# Editing a nanobody against a galectin

The target is a galectin from Clupeocephala.

Target sequence: MVFTVKDMTFKAGQELTISGKPKSGCSLFSINIGHDADNIALHFNPRFNYKSDSNIIICNSNQGGWGQEQREHSFPFDQDESFKVVFTFNNDQFYIKLPNGTMLSFPNRFGDDGFKHIDVQGDVKVQGIKIK

Starting nanobody, numbered sequentially along the chain: QVQLQESGGGLVQAGGSLRLSCAASGTIFSIVRMGWYRQAPGKERELVAGITRDGRPGYADSVKSRFTISRDNAKNTVYLQMNSLKPEDTAVYYCAADVDRNLPDPYWGQGTQVTVSS

Modelled complex:
């Protein structure tokens, strides 16, 4: 399942809130922020079970290939439970507020202050997308 | 389903140049990105350069302005032109092809050694 929002610009200093519910049997899902489907500044990828990964969040970027992974062990997601994740960023960093209140950071490797591409992929029901 | 053949590695003096090639075969229409990664002894594999199907290149900061990635769509081949090589560029260089934009599970080549002597 892919849910794509195009031509809506997420600008530095704004808050992007994604609400969703992972389906029964969800292996992984991702929330992707970038310039288009091929140029992702933040790939936010909770994995319930994928290859050797169990209950871990992977953050990465993709610009012609995957960058260096950042692995996070706080995993406040459950299948069949609604979540809310809040993203913000500046030219240097993304900040990600997890459902349990934990704040993650990930470098803004593109260095840009606006992104027009947001998508959600995987076995997740998207319940809301809001920029304020 | 995707097979990658690298060539062009070797030994070169610092300041020299090499050109790497990677030819893709198999289910090539599924490829959305191709690129080059490198792995030096004792280090993790890192992205060097990549190029999307639409021809957009991306580079690691350490190689920007010295390396150029390009593609020949007719041959399903990507090239990495490496100029002004430094000993720090010594590594095994791997070609990679992504077939899913959002799962980090590329197909890999077998790698080609690049050695830059001081």
């Amino acid at each position: 399942m892919v849910f794509t929002v195009k031509d809506m610009t997420f600008k530095a200093g704004q808050e992007l809130t994604i609400s969703g519910k992972p389906k029964s049997g969800c292996s992984l899902f991702s929330i992707n922020i970038g310039h288009d489907a091929d140029n992702i500044a933040l790939h936010f990828n909770p994995r319930f079970n994928y290859k050797s990964d169990s209950n871990i969040i992977i953050c990465n970027s993709n610009q012609g290939g995957w960058g260096q992974e950042q692995r996070e062990h706080s995993f406040p997601f459950d299948q069949d439970e609604s979540f809310k994740v809040v993203f913000t960023f500046n030219n240097d960093q993304f900040y990600i507020k997890l459902p349990n209140g934990t704040m993650l950071s990930f470098p803004n490797r593109f260095g840009d202050d606006g992104f027009k591409h947001i998508d959600v992929q995987g076995d997740v029901k998207v319940q809301g997308i809001k920029i304020k | 389903q995707v097979q990658l053949q690298e060539s062009g590695g070797g030994l070169v003096q610092a300041g020299g140049s090499l050109r790497l090639s990677c030819a893709a075969s198999g289910t090539i229409f599924s490829i959305v990105r191709m690129g080059w990664y490198r792995q030096a002894p004792g280090k993790e594999r890192e992205l060097v350069a990549g190029i999307t199907r639409d021809g957009r290149p991306g580079y690691a900061d350490s190689v920007k302005s010295r390396f150029t990635i390009s593609r020949d769509n007719a041959k399903n081949t990507v090239y990495l032109q490496m100029n002004s090589l430094k000993p720090e560029d010594t590594a095994v260089y791997y070609c990679a092809a992504d077939v899913d934009r959002n799962l980090p599970d590329p197909y890999w080549g077998q790698g080609t050694q690049v050695t830059v002597s001081s």

Every structure and every effect on binding described here comes from computation, not from experiment.

## 1. Position 33

So if we change the binder's R to E at position 33, does predicted binding go down? Yes, it drops. In CDR1, R33 forms a salt bridge with the target's D38, hydrogen-bonds to N62 and rests against G64. The mutant cannot be placed reliably on the target, but a likely reason is that glutamate turns attraction to D38 into repulsion. The starting design remains the current lead.

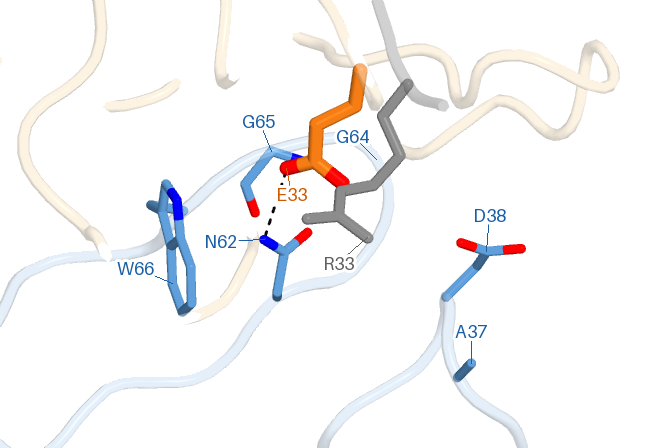
R to E at position 33, with the old side chain gray, the new one orange and target residues, including D38, N62 and G64, blue. Here and below, any dashes link polar atoms that lie close in one sampled model; the text counts only contacts that most of the models share.

## 2. Positions 58 and 106

If you tried G to Y at position 58 with P to M at position 106, what would you anticipate? The prediction is an improvement. In CDR2, G58 only grazes the target's Q63, whereas tyrosine lies against Q63 and G64. In CDR3, P106 has no steady partner, whereas methionine reaches the target's W66.

Elsewhere, binder D105 gains a hydrogen bond to target Y50, while binder Y37 loses its packing with G65 and W66, and binder T52 with D38. Either larger side chain may help by covering more target surface. Both are carried forward.

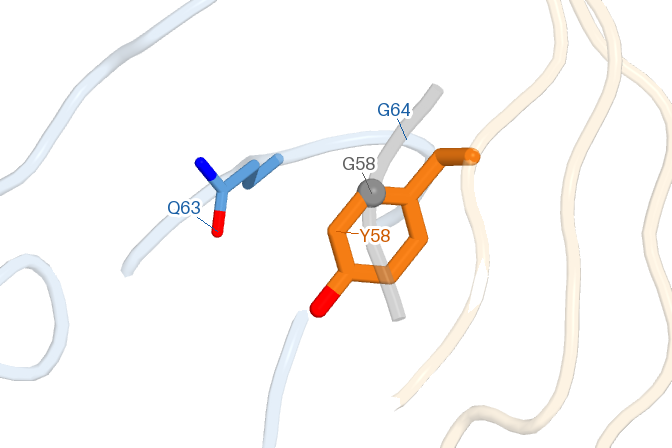
G to Y at position 58, beside target Q63 and G64.

## 3. Positions 101 and 105

Suppose we can only afford mutants predicted to improve binding. Does R to V at position 101 with D to Y at position 105 qualify? It doesn't; predicted binding falls sharply. These CDR3 residues both form salt bridges, R101 with target D38 and D105 with target K51, and D105 also hydrogen-bonds to Y50. No trustworthy complex emerges, plausibly because neither replacement has the charge to keep its bridge.

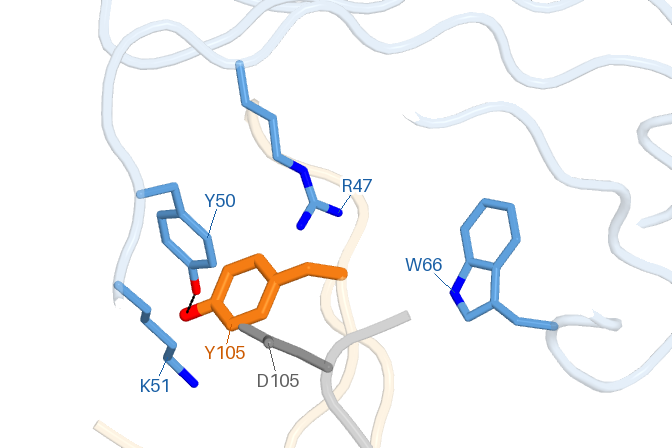
D to Y at position 105, near target Y50 and K51.

## 4. Positions 58 and 104

Is Y to S at position 58, together with P to I at position 104, likely to make the binder stickier? No, it is predicted to be less sticky. In the current lead, Y58 covers target Q63 and G64, and P104 in CDR3 leans on target W66. Serine offers less surface, and isoleucine frees a backbone that proline restrains. The mutant's placement is uncertain, and either edit could be responsible.

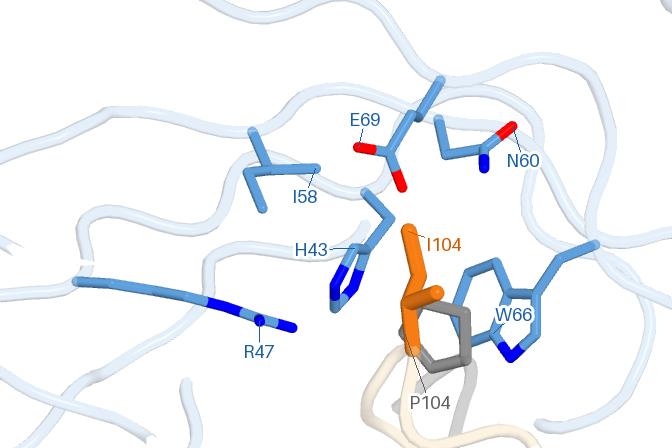
P to I at position 104, among target R47, W66 and E69.

## 5. Positions 101 and 105

I'm curious: does R to D at position 101 with D to G at position 105 hold the target more firmly than the current lead does? No, the predicted hold is far weaker. The partners of target D38 and K51 disappear again, and this time an acid replaces the arginine facing D38. Repulsion and a looser loop are reasonable guesses, though there is no dependable structure to check.

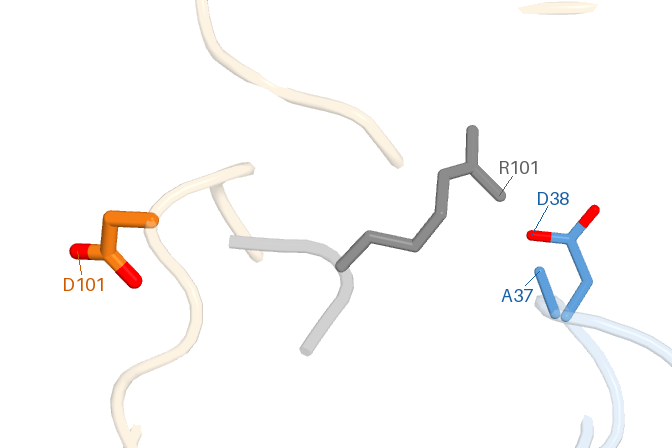
R to D at position 101, overlaid on the current lead's pose near target A37 and D38.

## 6. Positions 98 and 104

If we introduce D to L at position 98 and P to Q at position 104, does predicted binding go down? Yes, steeply. Both original CDR3 residues engage the target's W66, D98 by a hydrogen bond and P104 by packing. Leucine's side chain cannot hydrogen-bond, and glutamine replaces a compact ring with a flexible polar chain. The new contacts are unresolved, so we cannot divide the blame.

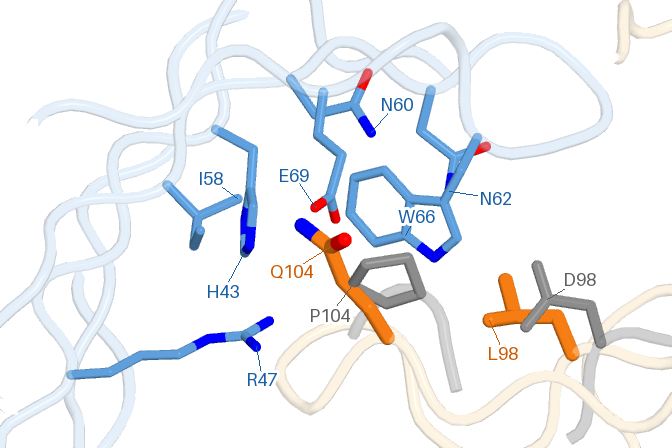
P to Q at position 104 and D to L at position 98, around target N60, N62 and W66.

## 7. Position 104

What would you expect from P to E at position 104 alone? A decline in predicted binding. Proline sits against the target's W66, while the glutamate mutant finds no convincing fit. A negative charge may be unwelcome beside that aromatic ring and the target's nearby E69.

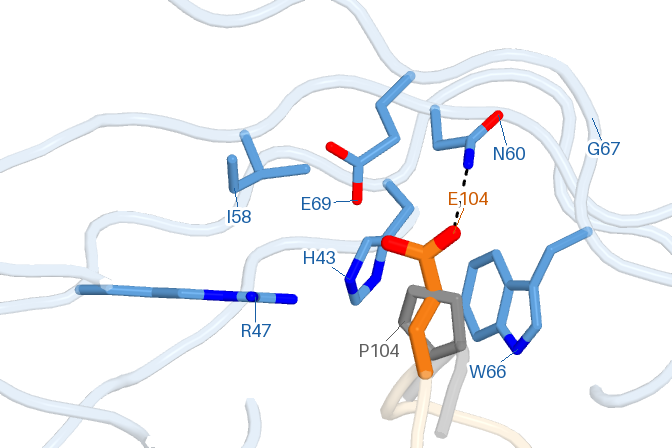
P to E at position 104, with target R47, W66 and E69.

## 8. Position 104

Our budget still covers only predicted gains, so does P to F at position 104 qualify? It does; computed binding goes up. Phenylalanine keeps the contact with target W66, extends to E69, and hydrogen-bonds through its backbone to R47. The binder gives up two hydrogen bonds, from N102 to target Q121 and from the L103 backbone to target W66. A broad, uncharged ring seems to suit this surface well enough to cover that cost. F104 joins the current lead.

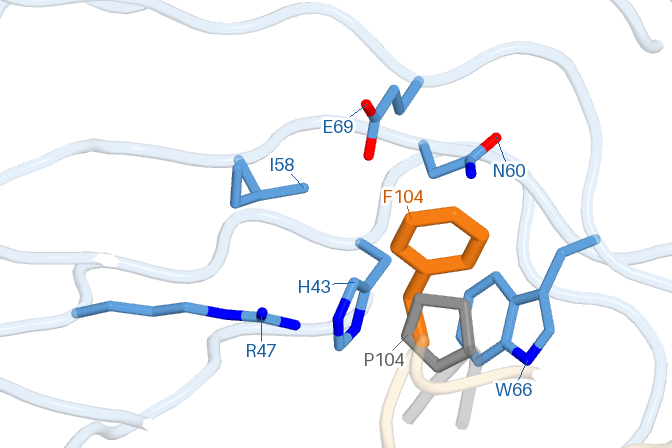
P to F at position 104, with target R47, W66 and E69.

## 9. Position 98

Would D to S at position 98 make the binder stickier? No, it is predicted to be much less sticky. D98 hydrogen-bonds to the target's W66, and here it is edited alone. Serine is polar too, but shorter and uncharged, so it may fail to keep that bond. How the mutant would sit remains unclear.

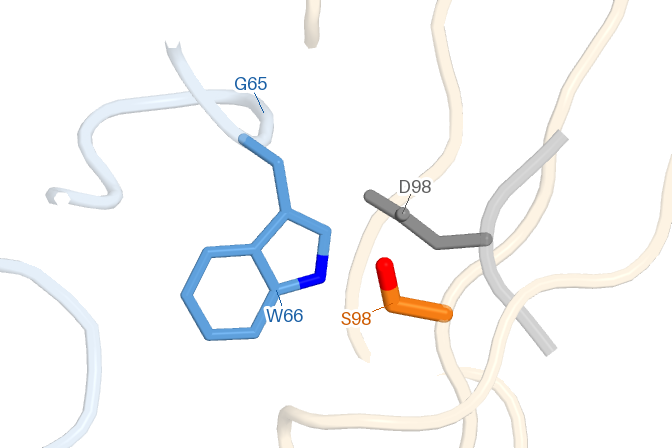
D to S at position 98, beside target G65 and W66.

## 10. Position 102

Do you think N to S at position 102 leaves the target more firmly bound? No, far less firmly, by the prediction. In the current lead, this CDR3 asparagine simply touches the target's Q121, and the mutant yields no reliable arrangement. That modest contact does not explain so large a loss.

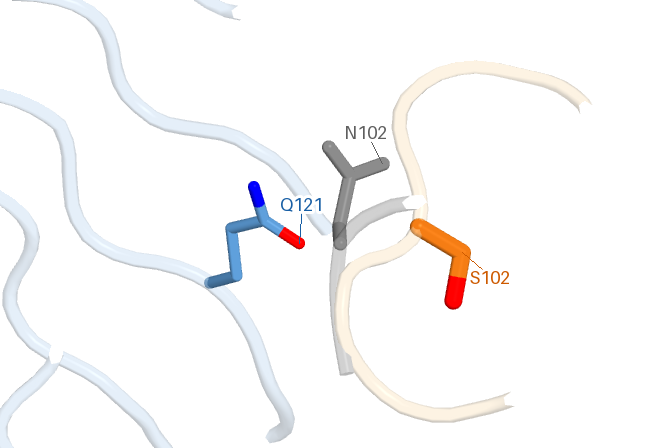
N to S at position 102, next to target Q121.

## 11. Position 33

So if we try R to F at position 33, does predicted binding fall? Yes, a long way. R33 now lies along the target's G64 and G65, without its earlier salt bridge. The mutant has no well-defined fit, perhaps because a rigid ring cannot follow this glycine loop as a long, flexible arginine can.

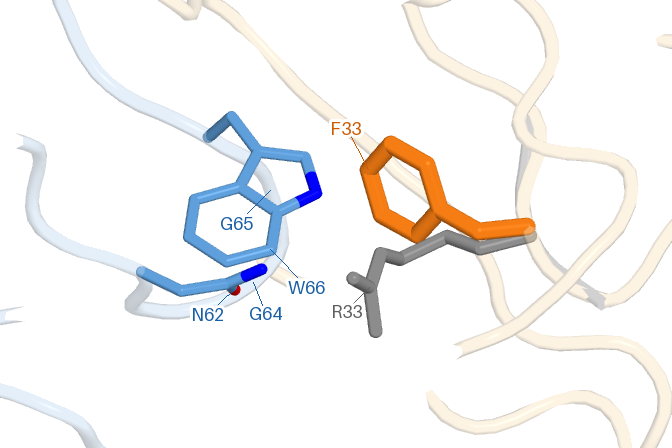
R to F at position 33, overlaid on the current lead's pose near target G64 and G65.

## 12. Position 104

What outcome would you anticipate for F to V at position 104? A large predicted decline. F104 spans target W66 and E69, with its backbone bonded to R47. Valine's contacts cannot be established, but its short, branched side chain probably lacks that reach. Being hydrophobic appears not to be enough.

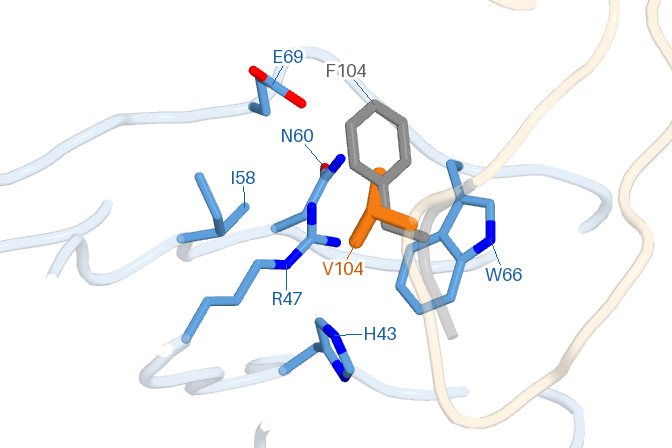
F to V at position 104, among target R47, W66 and E69.

## 13. Position 105

If we pay only for predicted gains, does D to Q at position 105 make the cut? It doesn't; computed binding drops heavily. D105 nestles against target Y50 and K51, with a hydrogen bond to the first and a salt bridge to the second. Glutamine can still hydrogen-bond, which points to the missing charge, although its extra length may matter and its placement is uncertain.

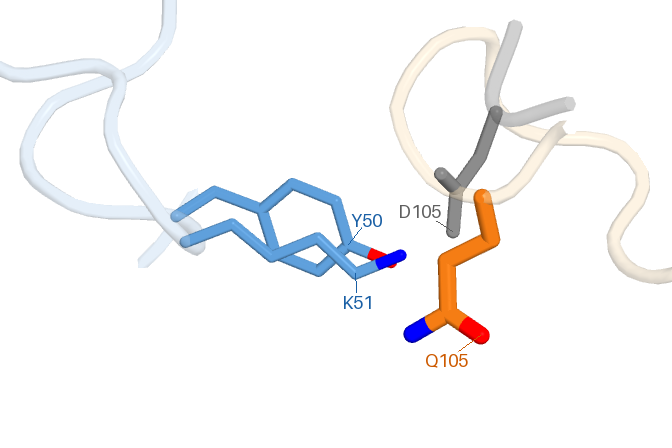
D to Q at position 105, overlaid on the current lead's pose beside target Y50 and K51.

## 14. Position 50

Is G to S at position 50 likely to give a stickier binder? Yes, it is predicted to be much stickier. In CDR2, G50 only brushes the target's G64, whereas serine hydrogen-bonds to that residue's backbone. A target glycine has no side chain to shield its backbone, so a small hydroxyl can plausibly reach it without crowding. S50 is carried into the current lead.

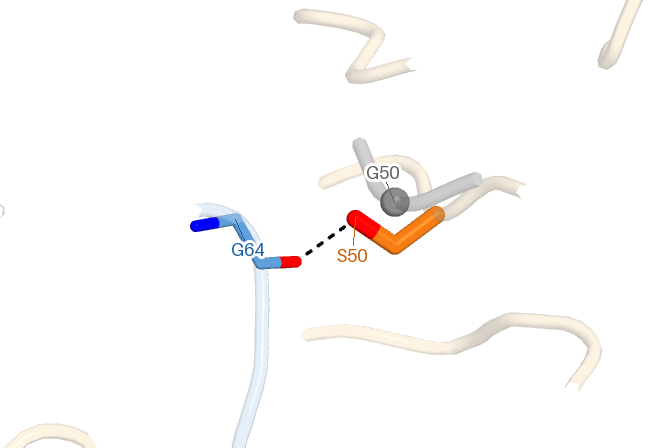
G to S at position 50, beside target G64.

## 15. Positions 58 and 102

I wonder, does Y to Q at position 58 with N to L at position 102 grip the target more firmly? No, the modelled grip is far weaker. Q58 trades tyrosine's packing against target Q63 and G64 for a hydrogen bond to the G64 backbone. L102 settles against target Q121, where asparagine only skims H43, W66 and Q121. New contacts evidently need not mean a gain. Losing the ring, the asparagine or both may be the cause.

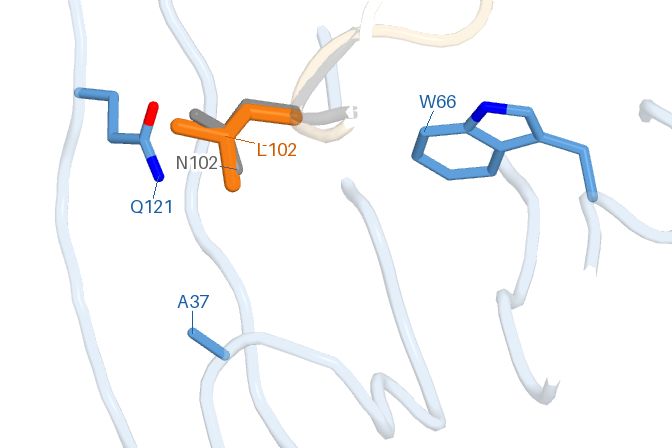
N to L at position 102, with target A37, W66 and Q121.

## 16. Position 104

If we introduce F to H at position 104, does predicted binding go down? Yes, it drops. Histidine preserves the contacts with target R47, W66 and E69, and adds a hydrogen bond to N60. However, binder D98 loses its hydrogen bond to W66. That loss, or the smaller and more polar ring, may outweigh the addition.

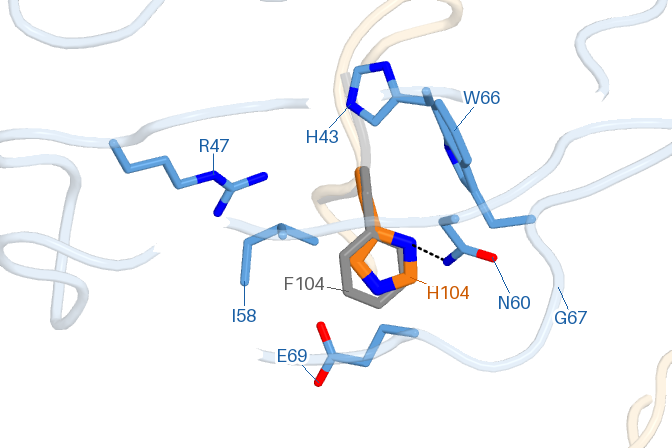
F to H at position 104, with target R47, N60, W66 and E69.

## 17. Positions 58 and 104

What would you anticipate from Y to G at position 58 and F to P at position 104, restoring two starting residues? A large decline in predicted binding. Glycine gives up the hold on target Q63 and G64. Proline touches target H43, N60 and W66, but lacks phenylalanine's contact with E69 and backbone bond to R47. S50 apparently cannot make up for losing both aromatic rings.

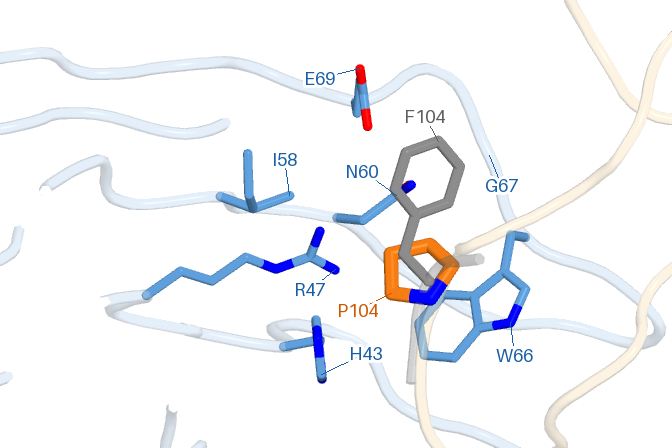
F to P at position 104, among target H43, N60 and W66.

## 18. Position 33

On a budget reserved for predicted gains, does R to N at position 33 qualify? It doesn't; computed binding falls sharply. R33 runs alongside target G64 and G65, and the mutant cannot be positioned with confidence. Asparagine may be too short to keep that contact, though the lost positive charge could also matter.

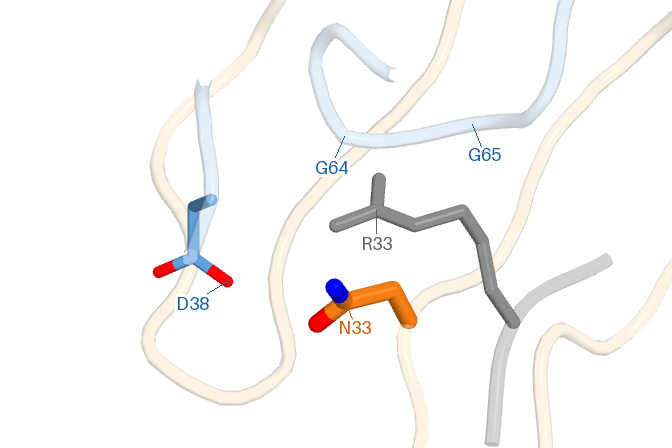
R to N at position 33, near target D38, G64 and G65.

## What this target wants from a binder

The best design is mutant 14, which carries S50, Y58, F104 and M106. It is predicted to bind far better than the start, with a confidently modelled interface.

Final sequence: QVQLQESGGGLVQAGGSLRLSCAASGTIFSIVRMGWYRQAPGKERELVASITRDGRPYYADSVKSRFTISRDNAKNTVYLQMNSLKPEDTAVYYCAADVDRNLFDMYWGQGTQVTVSS

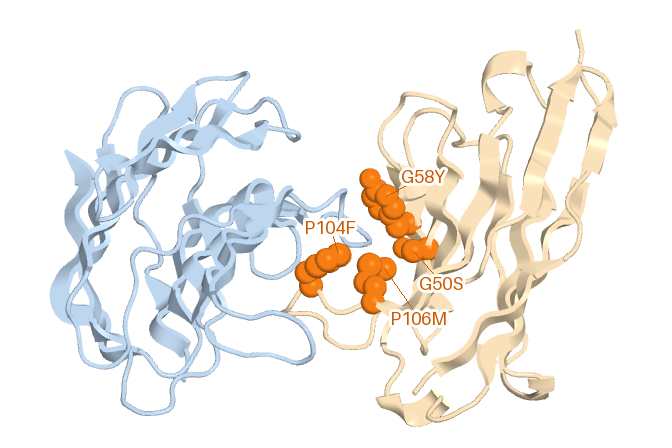
The final complex, with the target pale blue, the binder pale orange and the side chains that differ from the start as orange spheres.

The predictions favor surrounding the target's W66 with a large, nonpolar aromatic ring at binder position 104 and a hydrogen-bonding aspartate at 98. Along the target's Q63 to G65 loop, they favor a small hydroxyl at 50 and a long arginine at 33. Tyrosine at 58 and methionine at 106 add packing, though neither is tested alone. Position 105 calls for aspartate, facing target Y50 and K51.

Unedited binder residues complete the interface. In the framework, Y37 and L47 meet the target's G64 to W66 stretch, E44 and R45 meet Q68, and E44 forms a salt bridge with R109. In CDR3, L103 rests against target L28 and Y50.

The predictions argue against replacing the binder's R33, D98 or D105, against shrinking N102 despite its light contacts, and against a small, acidic or polar side chain in place of F104. They reward a new hydrogen bond where it leaves the existing contacts intact.